# Nanobody design against KaiB from Nocardioides

An arginine on one strand of the circadian clock protein KaiB, from Nocardioides sp., is the most distinctive residue of this site. In the starting nanobody (VHH) model, acidic side chains from CDR2 surround it, while CDR3 lies along neighbouring strands. All structures here are computed, and each effect reflects how a modelled interface is rated, with nothing measured.

Target sequence (possibly a single domain): MSTHLFRLFVAGASPRSFRAQQSLEALVAAALPDEREVIEVIDVLERPDLAEEAGVVATPLVVRERPLPTRRVVGDLSDPFRLADALGLDRPLRSISKERPT

Starting nanobody: QVQLVESGGGLVQVGGSLRLSCVVSGSIPGPYLLGWYRQAPGKRREMVADIDNDGDAEYAGSVKGRFTISRDNAKKTSYLQMNNVKPEDTGVYYCRLASFEGYWGQGTQVTVSS

Co-folded model of the target and the binder:
Amino acid sequence: MSTHLFRLFVAGASPRSFRAQQSLEALVAAALPDEREVIEVIDVLERPDLAEEAGVVATPLVVRERPLPTRRVVGDLSDPFRLADALGLDRPLRSISKERPT
Amino acid sequence: QVQLVESGGGLVQVGGSLRLSCVVSGSIPGPYLLGWYRQAPGKRREMVADIDNDGDAEYAGSVKGRFTISRDNAKKTSYLQMNNVKPEDTGVYYCRLASFEGYWGQGTQVTVSS
């Protein structure tokens, strides 16, 4: 099982940026509990060069760079099932989705 | 402070070979990936290869079978062996270290002459 690599592009130290980071971290921890992952967080206001190189036109943006193929998802990252599907992490979401009304 | 220094770039004939090296100085807490990217004039920087701490490598389709990435964790060095080079391999090659903070080298030019 290879290491997963994500880049998270955010704009400034804002509550929206923090929530995006927390959403991604929680998803990755739940989806990949036994695997190594690397999450690089990039503030496009501090590193506009990296945003330009990656073709960032809106934030928050998550790019799964590893494993290939590359996956990109932009916008509201708050729905863990939609985020997982977009990033190809749909298989191991059991710990997130086990809550059910009885 | 983490720094990445590339070496080994230069002029190489079509069909030839070249080996790039990237030395990491400083300390990185936790796991990290080492990779090579390249940028041709007028194009976006693109992934060429990367390799994790356990030696598991991935390659862009355009270089698979011709290039080999490796790493020496004791020397904190990654290598890109470029075999059977083609004109489209011309560009500036950048070493990357991916962790919570990403680090890039300054780049080394590879020019494939016909």
């Amino acid at each position: 099982m290879s290491t997963h690599l994500f880049r998270l592009f955010v704009a400034g130290a804002s509550p929206r940026s923090f929530r995006a980071q927390q959403s991604l971290e929680a998803l990755v921890a739940a989806a990949l509990p036994d695997e190594r992952e690397v999450i690089e967080v990039i503030d496009v206001l501090e590193r506009p060069d990296l945003a330009e190189e990656a073709g960032v036109v809106a934030t928050p943006l998550v790019v799964r760079e590893r494993p290939l193929p590359t996956r990109r998802v932009v916008g509201d990252l708050s729905d863990p099932f939609r985020l997982a599907d977009a990033l190809g992490l749909d298989r191991p979401l059991r710990s997130i989705s086990k809550e059910r009304p009885t | 402070q983490v720094q990445l220094v590339e070496s080994g770039g230069g002029l190489v004939q079509v069909g030839g070979s070249l080996r790039l090296s990237c030395v990491v100085s400083g300390s990185i807490p936790g796991p990290y990936l080492l990779g090579w990217y390249r940028q041709a004039p007028g194009k976006r920087r693109e992934m060429v290869a990367d390799i994790d701490n356990d030696g598991d490598a991935e390659y862009a389709g355009s270089v698979k079978g011709r290039f080999t990435i490796s790493r020496d964790n004791a020397k904190k060095t990654s290598y890109l062996q470029m075999n059977n080079v083609k004109p489209e391999d011309t560009g500036v090659y950048y070493c990357r270290l991916a962790s919570f903070e990403g680090y890039w080298g300054q780049g080394t030019q590879v020019t494939v002459s016909s």

Numbering is sequential along each chain and follows no antibody scheme. Each variant is compared with the current lead, initially the starting nanobody.

## 1. Glu58 to Tyr

Glu58, in CDR2, forms a salt bridge with the target's Arg66, packs against Arg66, Pro67 and Leu68, and hydrogen bonds to the Leu68 backbone. The tyrosine variant is predicted to be much the weaker binder and is dropped. It has no reliable docked position. The ring removes the charge and may be too bulky for this loop.

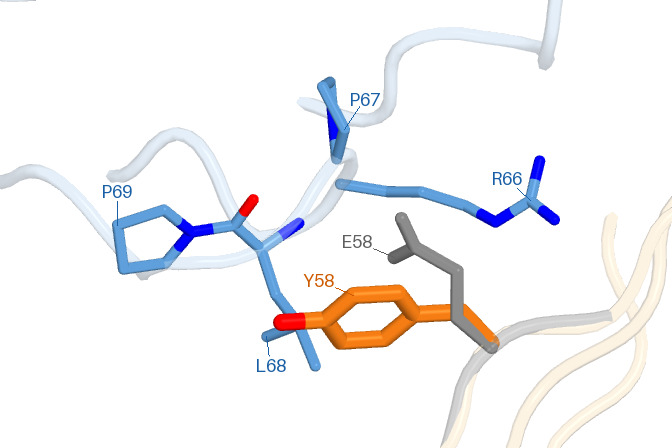
Glu58 to Tyr, overlaid on the lead's pose, with the old side chain gray, the new one orange and target residues Arg66 to Pro69 blue. Throughout, dashed lines are the polar contacts of just the one model drawn; the text goes by what most predictions agree on, which may be fewer bonds.

## 2. Asp54 to Ala

Asp54, also in CDR2, pairs with the target's Arg36. With alanine here, the nanobody is expected to bind about equally well, and the lead stays unchanged. Ala54 only grazes Arg36, so the lost salt bridge probably contributes little, as is common for exposed ion pairs.

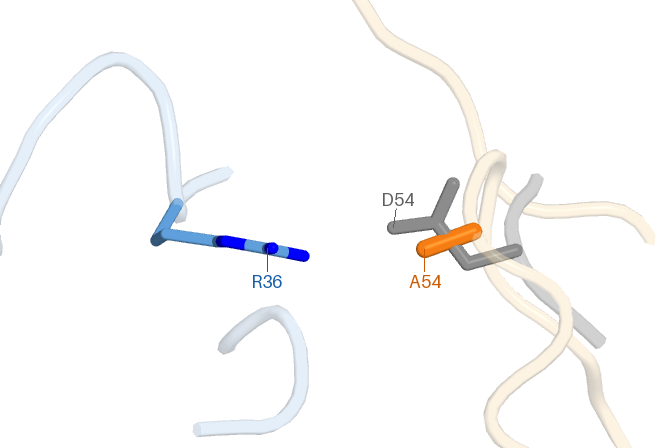
Asp54 to Ala beside the target's Arg36.

## 3. Asp54 to Glu and Ala98 to Val

One mutation lengthens the acid facing the target's Arg36. The other enlarges CDR3's Ala98, which rests on the target's Leu5. Together they make the predicted complex form far less readily, and neither is kept. No dependable pose emerges. Branched valine could crowd the target's strand, but the two effects cannot be separated.

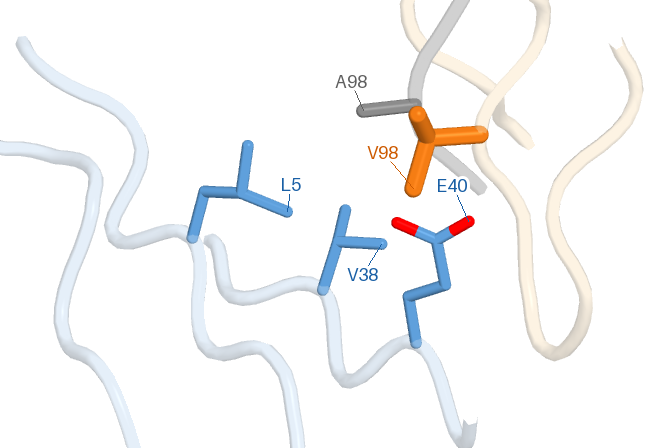
Ala98 to Val near the target's Leu5, Val38 and Glu40.

## 4. Asp52 to Ser

CDR2's Asp52 hydrogen bonds to the side chain and backbone of the target's Thr3, forms a salt bridge with Arg66, and packs against both. The serine variant is far weaker in the prediction and is discarded. Its placement is uncertain. A short, neutral hydroxyl probably cannot engage both partners as the carboxylate does.

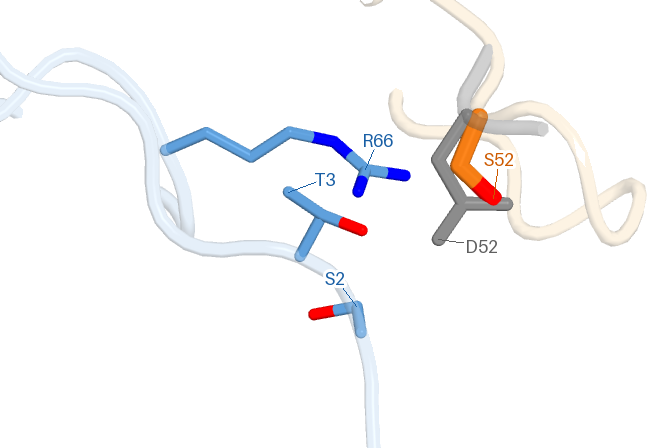
Asp52 to Ser, overlaid on the lead's pose, with the target's Ser2, Thr3 and Arg66.

## 5. Leu33 to Tyr

Leu33, in CDR1, sits against the target's Leu5, Val38 and Arg66. If it becomes tyrosine, the nanobody is expected to bind much worse, so leucine stays. The model finds no convincing arrangement, perhaps because a long, rigid ring does not fit among these side chains.

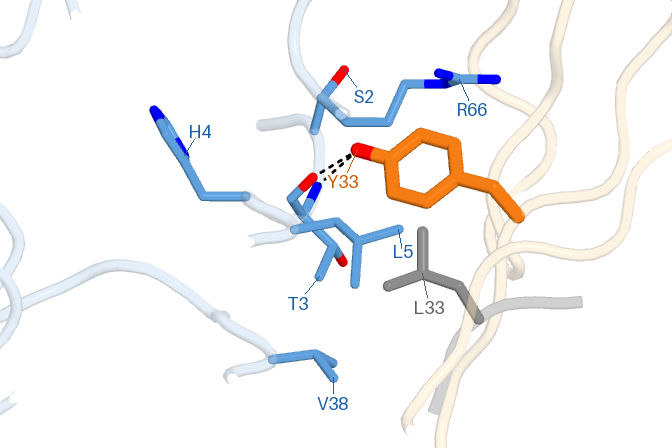
Leu33 to Tyr among target residues including Thr3, Leu5, Val38 and Arg66.

## 6. Glu58 to Gln

This mutation neutralizes the glutamate that pairs with the target's Arg66 and reaches the Leu68 backbone. The predicted complex forms more readily, and the variant becomes the current lead.

Gln58 gives up the salt bridge but still packs against Arg66 and Leu68, and it hydrogen bonds to the backbone of both Glu65 and Leu68. An amide can donate as well as accept hydrogen bonds, which likely suits this stretch of backbone. The nanobody's Asp50, Asp52 and Asp56 already supply negative charge nearby.

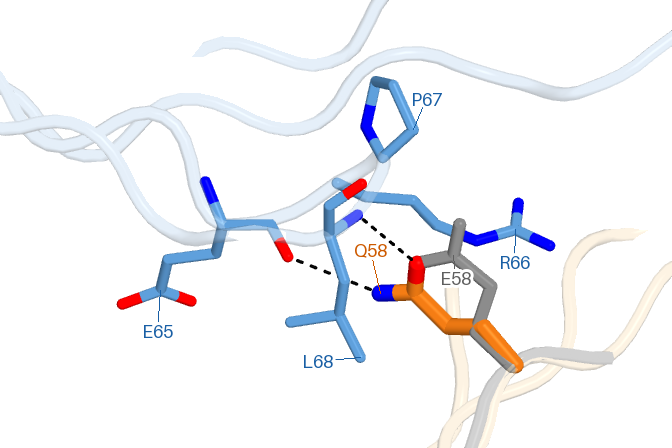
Glu58 to Gln alongside the target's Glu65 to Leu68.

## 7. Gly102 to Ser

Gly102, in CDR3, hydrogen bonds through its backbone to the target's Glu40. The serine variant is computed to be the weaker binder and is not retained. Ser102 keeps that bond and adds another to Glu40, so the contacts do not explain the loss. The loop may depend on a backbone shape that glycine adopts most easily.

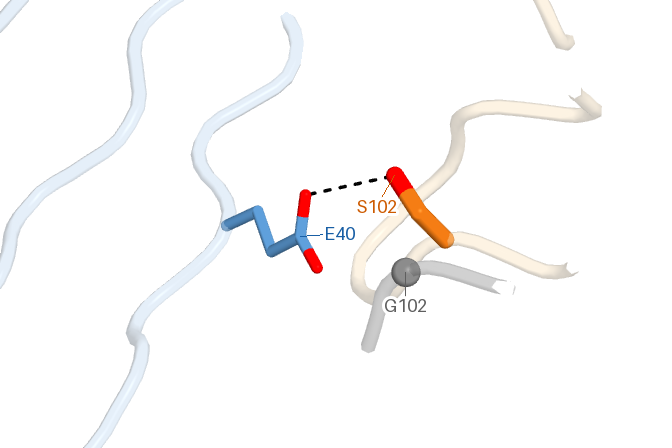
Gly102 to Ser next to the target's Glu40.

## 8. Asp52 to Ser, with Gln58 present

Serine again replaces the aspartate linking the target's Thr3 and Arg66, now in the Gln58 lead. Predicted binding is far worse, and Asp52 stays. The pose is again unreliable, which suggests that Gln58 cannot compensate for the missing carboxylate.

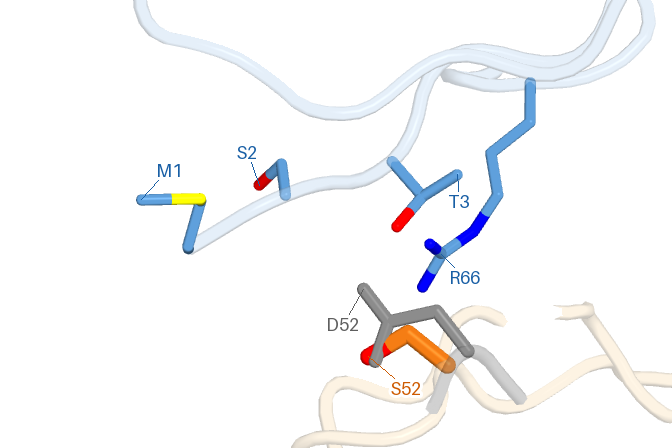
Asp52 to Ser near the target's Met1 to Thr3 and Arg66.

## 9. Gln58 to Asp

A shorter, charged side chain replaces the glutamine that bonds to the target's backbone at Glu65 and Leu68. The modelled complex forms much less readily, and the lead keeps Gln58.

Asp58 packs against Arg66 and restores the salt bridge, but loses the backbone hydrogen bonds and the Leu68 contact. Since glutamate and glutamine both do better, reach appears to matter more than charge.

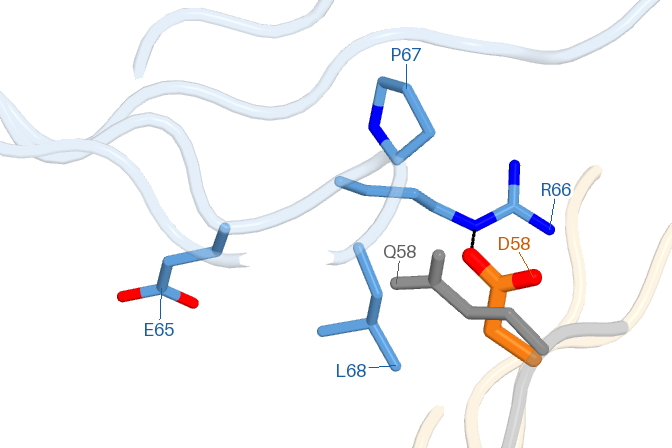
Gln58 to Asp with the target's Glu65 to Leu68.

## 10. Arg96 to Phe

CDR3's Arg96 forms salt bridges with the target's Glu40 and Glu65, while lying close to the like-charged Arg7. The phenylalanine variant is predicted to be far weaker and is set aside. It does not dock convincingly. A wholly nonpolar ring would cover these charged groups without offering them a polar partner.

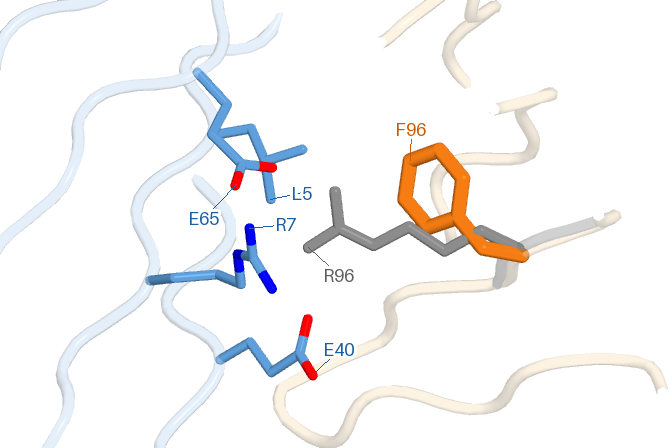
Arg96 to Phe, overlaid on the lead's pose, with the target's Leu5, Arg7, Glu40 and Glu65.

## 11. Gly102 to Asn

Asparagine replaces the glycine whose backbone meets the target's Glu40. The nanobody is then expected to bind much worse, so glycine remains. No trustworthy pose is found. The loss exceeds that with serine, which fits a position with little room for a side chain.

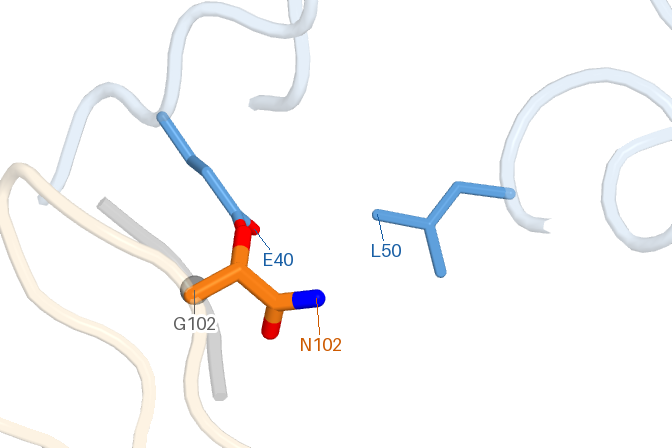
Gly102 to Asn near the target's Glu40 and Leu50.

## 12. Asp52 to Trp

A large aromatic takes the place of the aspartate held by the target's Thr3 and Arg66. The complex forms far less readily in the prediction, and the mutation is dropped. The nanobody has no well-defined position. Small and large neutral replacements both lose, pointing to the carboxylate itself as the likely requirement.

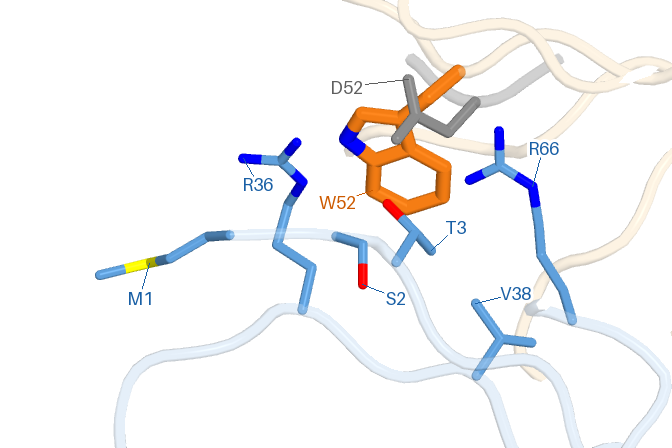
Asp52 to Trp among target residues including Thr3, Arg36, Val38 and Arg66.

## 13. Phe100 to Arg

In the current lead, CDR3's Phe100 packs against the target's Val41. The arginine variant is the stronger predicted binder and takes over as lead.

Arg100 trades that packing for a salt bridge with Glu25 on a target helix. Its length and positive charge seem to suit this edge of the site, reaching an acid the ring could not use.

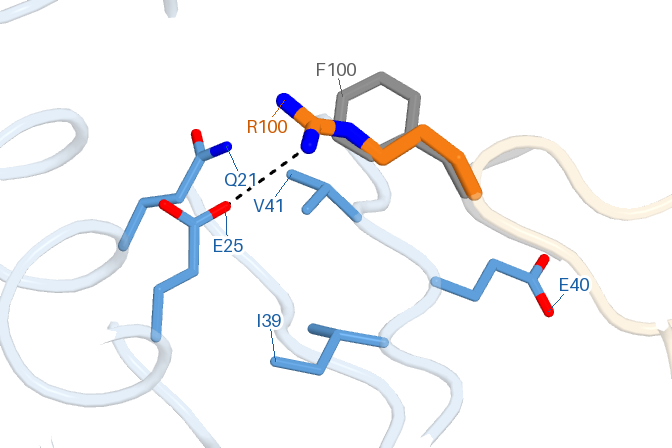
Phe100 to Arg with target residues including Glu25, Glu40 and Val41.

## 14. Leu33 to Val and Asp54 to Phe

Leu33 now touches the target's Thr3, Leu5, Val38 and Arg66, and Asp54 still pairs with Arg36. With both mutations, the nanobody is expected to bind better, and both pass into the current lead.

Val33 keeps the contacts with Leu5 and Arg66, while the nanobody's Pro31 gains one with Val38. Phe54 lies against the target's Glu35 and Arg36. The smaller valine may let CDR1 settle closer, and the ring may replace a dispensable salt bridge with useful packing. Neither is tested alone, so the gain belongs to the pair.

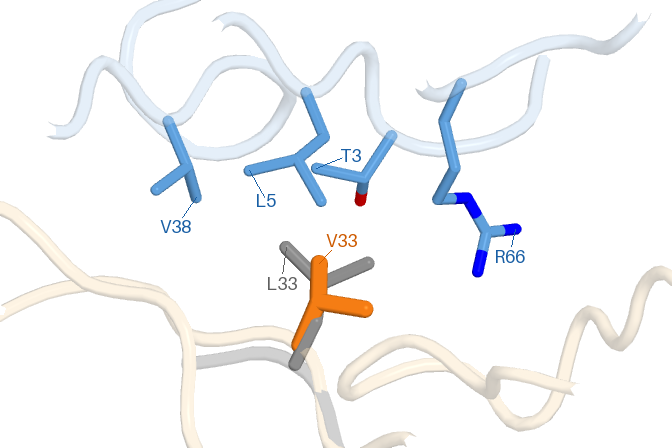
Leu33 to Val with the target's Thr3, Leu5, Val38 and Arg66.

## 15. Ala98 to Lys

A long, charged side chain replaces the methyl group resting on the target's Leu5. The modelled complex forms much less readily, and Ala98 is retained. The docking is too uncertain to read. Lysine probably crowds a snug, nonpolar contact, even with target acids nearby.

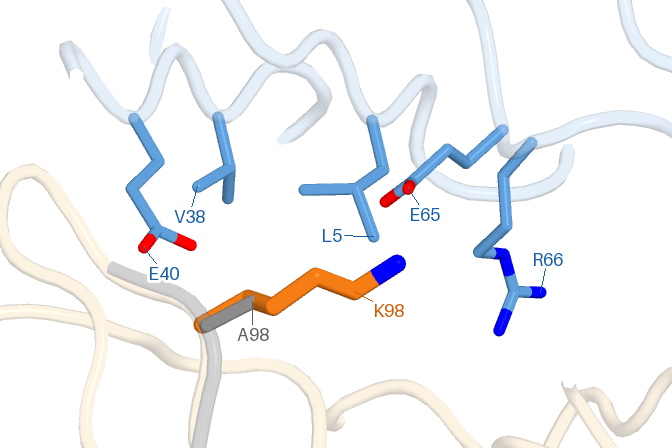
Ala98 to Lys, overlaid on the lead's pose, with target residues including Leu5, Glu40 and Glu65.

## 16. Arg96 to Tyr

Tyrosine replaces the arginine that pairs with the target's Glu40 and Glu65 beside Arg7. The variant is predicted to be neither clearly stronger nor weaker, so the lead keeps Arg96.

Tyr96 hydrogen bonds to Arg7 and Glu40 and packs against Arg7. Elsewhere, the nanobody's Tyr37 bonds to Arg7, its Arg44 packs against Glu53, and its Arg100 makes a backbone hydrogen bond with Val41. These contacts, with relief of the charge repulsion, may offset the lost salt bridges. The contrast with phenylalanine suggests that the hydroxyl matters, although that variant comes from an earlier lead.

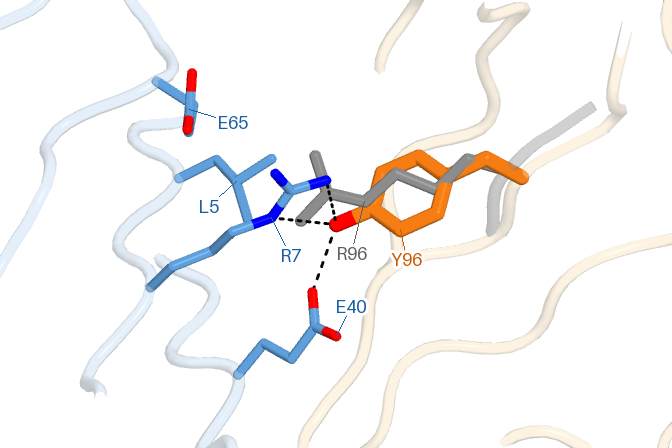
Arg96 to Tyr with the target's Leu5, Arg7, Glu40 and Glu65.

## The resulting design

The best design overall is variant 14, carrying Val33, Phe54, Gln58 and Arg100. Its interface is confidently modelled, and it is predicted to bind far better than the starting nanobody.

Final nanobody: QVQLVESGGGLVQVGGSLRLSCVVSGSIPGPYVLGWYRQAPGKRREMVADIDNFGDAQYAGSVKGRFTISRDNAKKTSYLQMNNVKPEDTGVYYCRLASREGYWGQGTQVTVSS

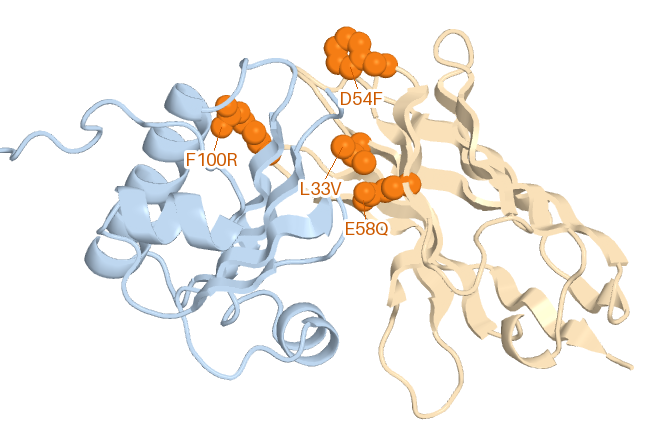
The final complex, with the target pale blue, the nanobody pale orange and side chains that differ from the start as orange spheres.

## What this target wants

The predictions favor an acidic core around the target's Arg66, formed by the nanobody's Asp50 and Asp52, with Asp52 also holding the target's Thr3. Beside it, position 58 does best with glutamine, which is long enough to hydrogen bond to the target's backbone.

Against the target's Leu5, they favor compact aliphatic side chains: alanine at 98 and valine at 33, the latter supported only together with Phe54. Position 96 needs a polar group for the charged patch around the target's Glu40, and arginine or tyrosine serves. Arginine at 100 reaches the target's Glu25, and position 102 is best left as glycine.

The predictions disfavor removing the Asp52 carboxylate, placing tyrosine at 33 or 58, shortening 58 to aspartate, and putting phenylalanine at 96 or lysine at 98. An added salt bridge or hydrogen bond does not by itself improve predicted binding, as Asp58 and Ser102 show.